# Substitutions in a minibinder against a CheW-like domain

An arginine in a loop stands out at this site on a CheW-like domain-containing protein from Bacillaceae, alongside a strand bearing two consecutive isoleucines. The binder is a 68-residue minibinder.

Target sequence: MKTNENHQNTVTLPEEMMLVEFYLGKELFGIPVKNVNEIIMPTQVTPVPRSKPYIEGITDIRGEVLPVIDLAMFLSIPVQENSEQDRFIVTEISEQRAIFHVSGVEQILSVTKIEKPNDLSNRNQFVSGVIRNQEQIILLLDFEKMFSEIIALNEPEM

Starting binder: RPFVAIPDPSPDGERVLVLVHTADGERVEVPVDETVDFTAPDGRRYRARAELDENGNAYLTELERLPQ

At the start, binder D53 and Y59 meet that arginine, target R62, while the binder's first strand lies against target I39, I40 and M41. Each variant is made from the best design so far, called the parent, and every substitution is in the binder. All structures and outcomes here are computed predictions, untested by experiment.

Variant 1. E to S at position 26 replaces a third-strand glutamate that has no stable contact with the target. The variant comes out ahead in the prediction and becomes the parent. The serine makes no stable contact either, but the binder shifts: its A5 gains a backbone hydrogen bond with target I39, its V20 reaches target I108 and its N55 meets target T43, while its P7 loses a hydrogen bond to target R87. Any benefit appears indirect.

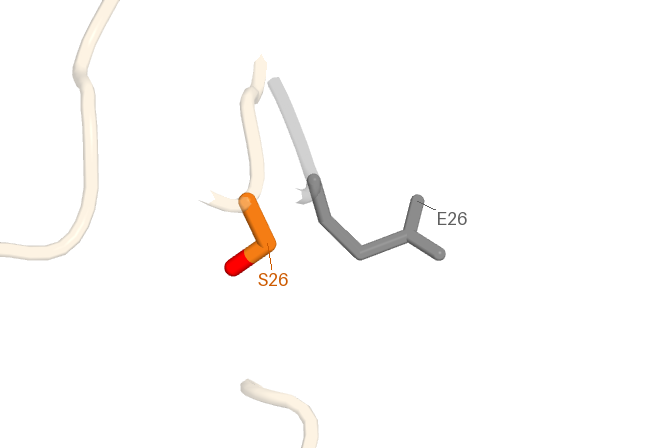
E to S at position 26, with the old binder overlaid on the new pose, the old side chain gray and the new orange; target residues, blue in close-ups, are too distant to appear. These views use one predicted model apiece and draw its polar contacts as dashes; the description keeps to bonds found in a majority of the models.

Variant 2. D to E at position 53 lengthens a fifth-strand residue that rests against target R62 and forms a salt bridge with it. This scores far below the parent. The salt bridge survives, but the binder moves and gives up the three contacts gained in variant 1. That rearrangement probably matters more than the charge pair.

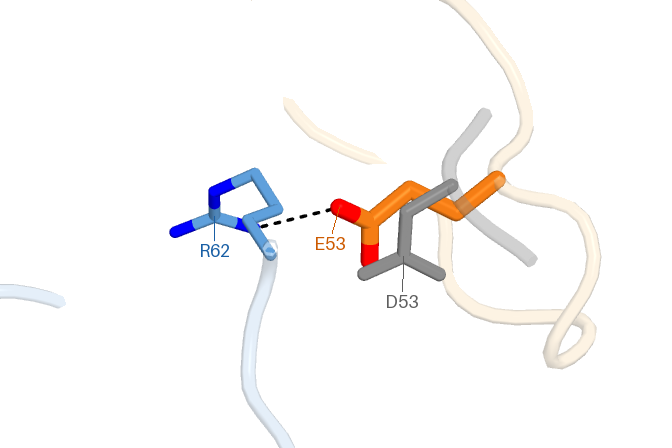
D to E at position 53, with target R62.

Variant 3. A to N at position 5 alters the first-strand residue whose backbone pairs with target I39. The design falls far behind in the prediction, and the binder can no longer be placed reliably. A larger, polar side chain may disturb the strand pairing, though there are no contacts to confirm this.

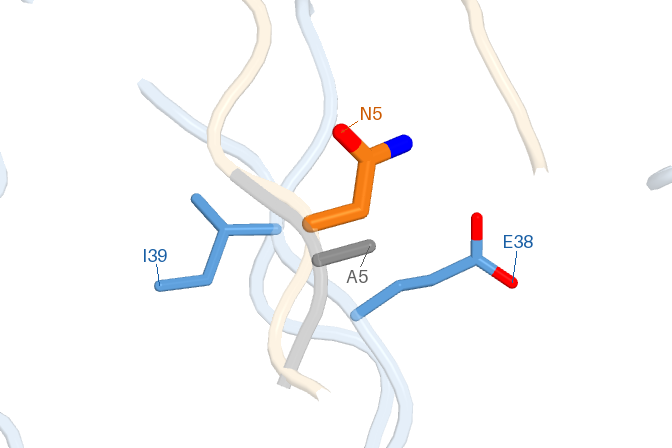
A to N at position 5, with target E38 and I39.

Variant 4. I to Y at position 6 comes with N to I at position 57. In the first strand, binder I6 touches target I39 and I108; in the sixth, binder N57 touches target I40 and M41 and hydrogen-bonds to the M41 backbone. The pair scores below the parent. The tyrosine keeps only target I39, and the new isoleucine meets target I40 and T43 but cannot supply the side-chain hydrogen bond. Either loss could be responsible.

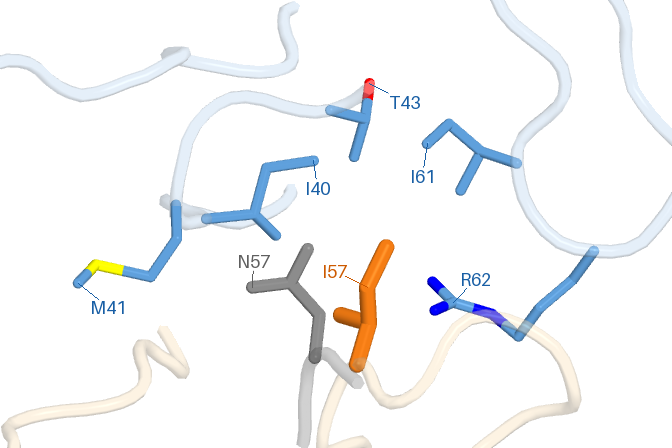
N to I at position 57, with target I40, M41, T43, I61 and R62.

Variant 5. P to S at position 7 replaces a first-strand proline lying against target I39, I40 and M41. It scores above the parent and is carried forward. The serine touches target I40 and makes a backbone hydrogen bond with target I39, while binder A5 adds one with target N37. Proline lacks a backbone NH, so a small residue that has one plausibly lets the strands pair further.

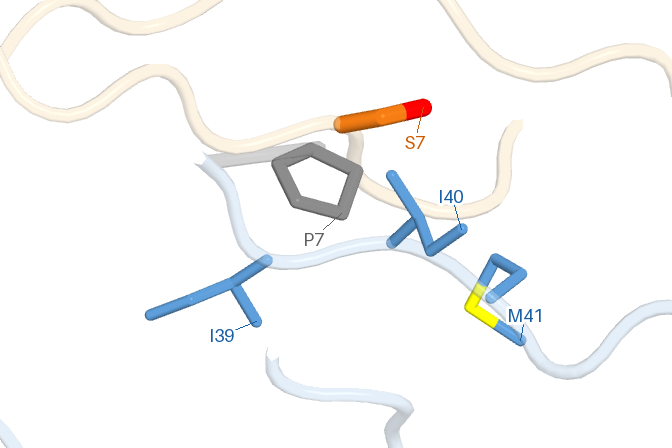
P to S at position 7, with target I39, I40 and M41.

Variant 6. D to E at position 53 is made on the new parent, where the aspartate still pairs with target R62. The two designs come out about level, and the parent stays. Glutamate keeps the salt bridge but approaches the like charge of target E38, and the binder shifts. Set beside variant 2, this suggests that the substitution's cost depends on the rest of the interface.

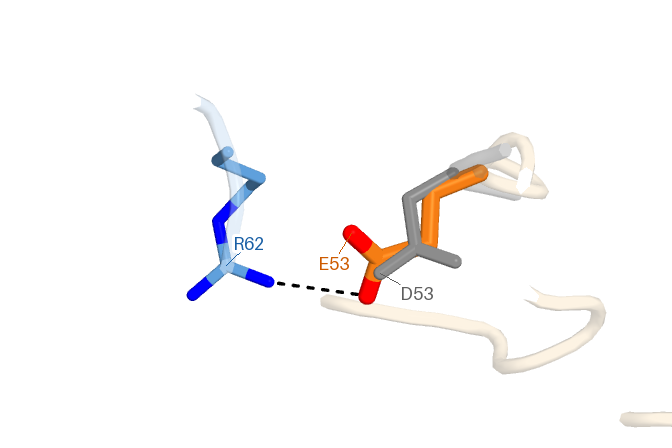
D to E at position 53, beside target R62.

Variant 7. S to R at position 7 puts a long, charged side chain where serine bonds with the backbone of target I39 and touches target I40. The result is far below the parent. Arginine keeps that bond but leans on target M41 instead of I40, and binder A5 loses its bond to target N37. A backbone NH seems insufficient here unless the side chain also fits.

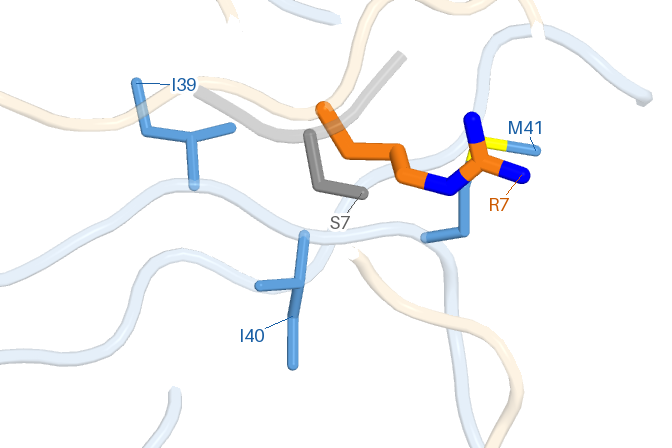
S to R at position 7, with target I39, I40 and M41.

Variant 8. R to Y at position 1 and D to I at position 24 change two loop residues. Binder R1 hydrogen-bonds to the backbone of target K34 and V36, touches target N37 and forms a salt bridge with target E92; binder D24 only grazes target M18. The variant comes out far behind, with no dependable predicted placement. Losing the arginine's polar contacts is a plausible cause, but the two substitutions are not separated here.

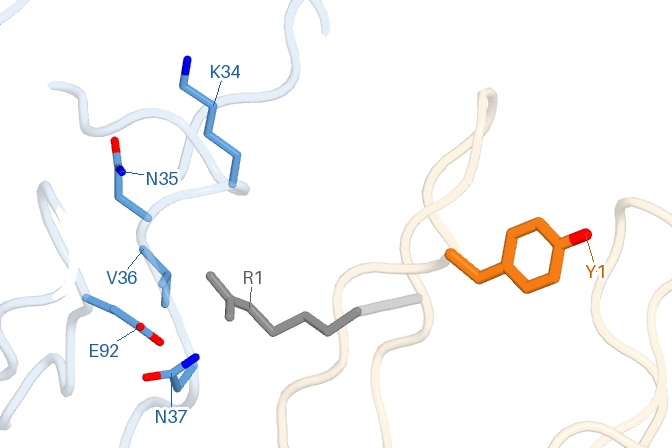
R to Y at position 1, overlaid on the parent's pose, with target K34, N35, V36, N37 and E92.

Variant 9. V to D at position 20 changes a second-strand valine that sits against target I108. The prediction puts it behind the parent. Aspartate still reaches that isoleucine, but binder T22 leaves target V33 and binder A5 loses its bond to target N37. A charge held against a hydrophobic side chain probably sheds water without compensation.

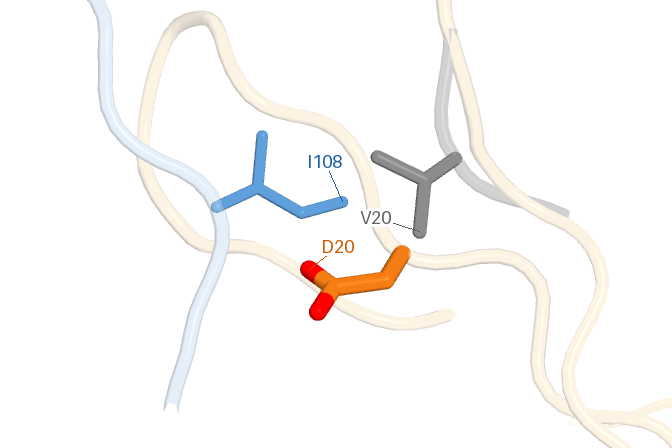
V to D at position 20, with target I108.

Variant 10. P to A at position 9 replaces a loop proline touching target M41. It scores about the same as the parent and is not kept. Alanine has no lasting contact, and the binder shifts, losing contacts with target V36 and N37 while gaining others with target M18, I39 and I108. These changes may offset one another.

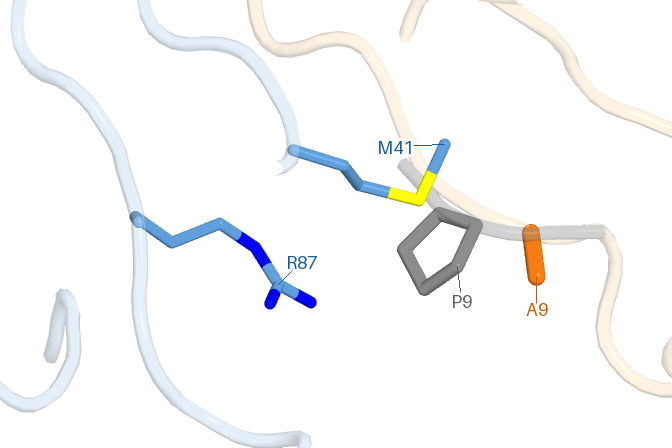
P to A at position 9, with target M41 and R87.

Variant 11. R to P at position 15, in a loop, is paired with A to L at position 40, in the fourth strand. Neither old residue touches the target consistently. Together the substitutions come out ahead, and both enter the parent. The proline now rests on target M41 and binder V4 gains target I39, while the leucine makes no stable contact. Added hydrophobic packing may help, but neither substitution can be credited alone.

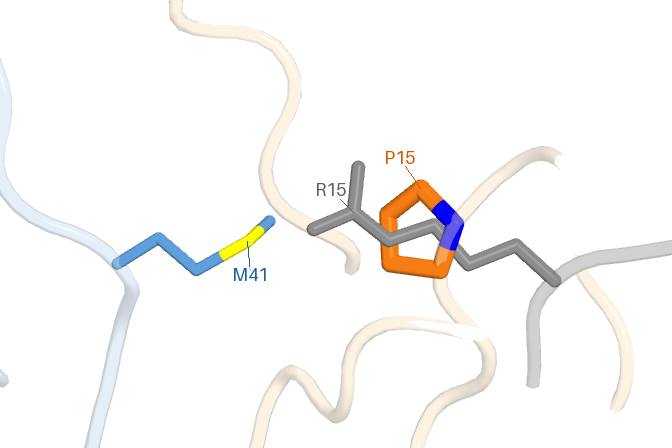
R to P at position 15, with target M41.

Variant 12. T to L at position 22 changes a loop residue touching target V33, and Y to R at position 59 changes a sixth-strand residue lying against target R62. This combination scores below the parent. Both contacts persist, but the new arginine brings positive charge next to target R62, which suggests repulsion.

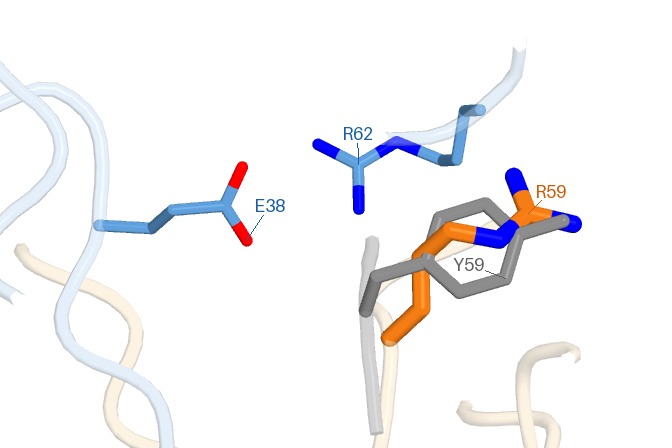
Y to R at position 59, with target E38 and R62.

Variant 13. D to A at position 53 removes the carboxylate paired with target R62. The prediction is essentially unchanged, and the parent is retained. Alanine has no stable contact, and binder N55 loses its hydrogen bond to the backbone of target D60, while binder R1 gains one to that of target K34. The salt bridge appears dispensable in this parent.

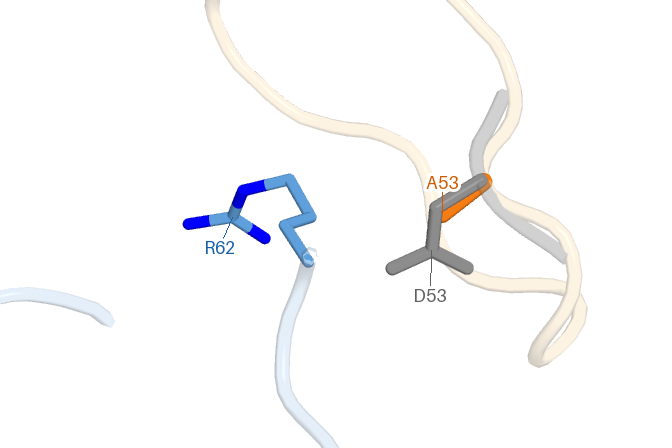
D to A at position 53, with target R62.

Variant 14. D to A at position 24 trims the loop residue that brushes target M18. The variant comes out roughly even and is not carried forward. Only that marginal contact disappears, so the aspartate probably contributes little to the interface.

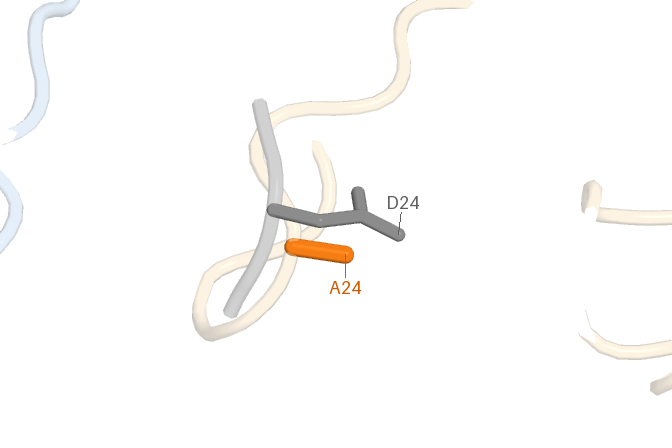
D to A at position 24, with no target residue near enough to show.

Variant 15. P to V at position 9 accompanies Y to W at position 59. The proline touches target M41 and R87, and the tyrosine touches target R62. The design scores on a par with the parent, which stays. Valine keeps target M41, although binder P15 loses it, and tryptophan keeps target R62. Another aromatic ring seems acceptable against this arginine.

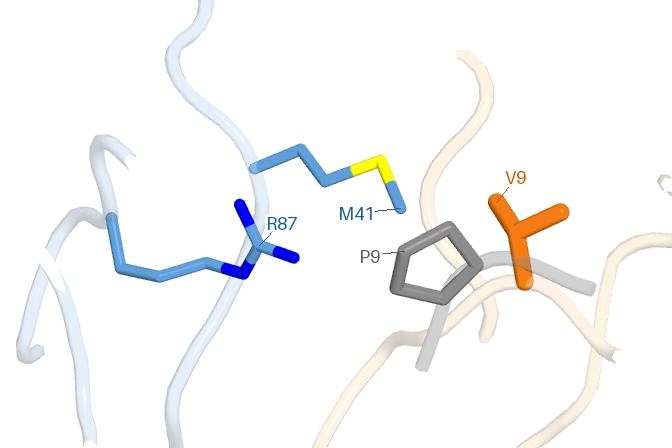
P to V at position 9, with target M41 and R87.

Variant 16. Y to R at position 59, now alone, replaces the ring lying against target R62. It comes out behind in the prediction. The two arginines sit close together, and binder D53 no longer packs against target R62. Exchanging a ring suited to a cation for a like charge is the likely cost, and could also account for variant 12.

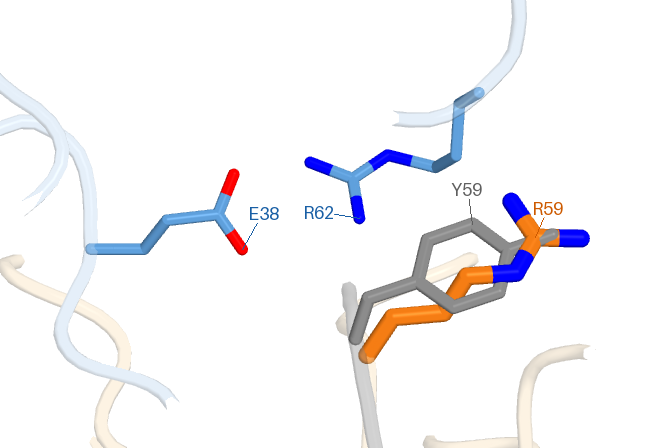
Y to R at position 59, beside target E38 and R62.

The best design is variant 11, which scores far above the start and has a confidently predicted interface. It carries P to S at position 7, R to P at position 15, E to S at position 26 and A to L at position 40.

Final binder: RPFVAISDPSPDGEPVLVLVHTADGSRVEVPVDETVDFTLPDGRRYRARAELDENGNAYLTELERLPQ

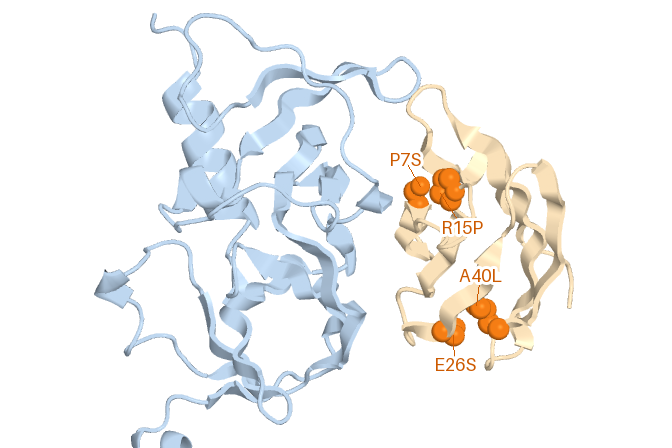
The final complex, with the target pale blue, the binder pale orange and side chains that differ from the start shown as orange spheres.

The predictions favor a binder whose first strand pairs, through the backbone of positions 5 and 7, with target N37 and I39. Small side chains suit these positions: alanine does better than asparagine at 5, and serine better than proline or arginine at 7. Around them, hydrophobic binder V4, I6 and V20 cover target V33, V36, I39 and I108, and a negative charge at position 20 is disfavored. Binder P9 and P15 rest on target M41, though position 9 tolerates change.

At target R62, the predictions favor an aromatic residue at binder position 59 and disfavor arginine there, while the salt bridge from position 53 appears optional. Binder R1, I6 and the hydrogen-bonding N57 are reasonable to keep, with the caution that each was changed only alongside another substitution.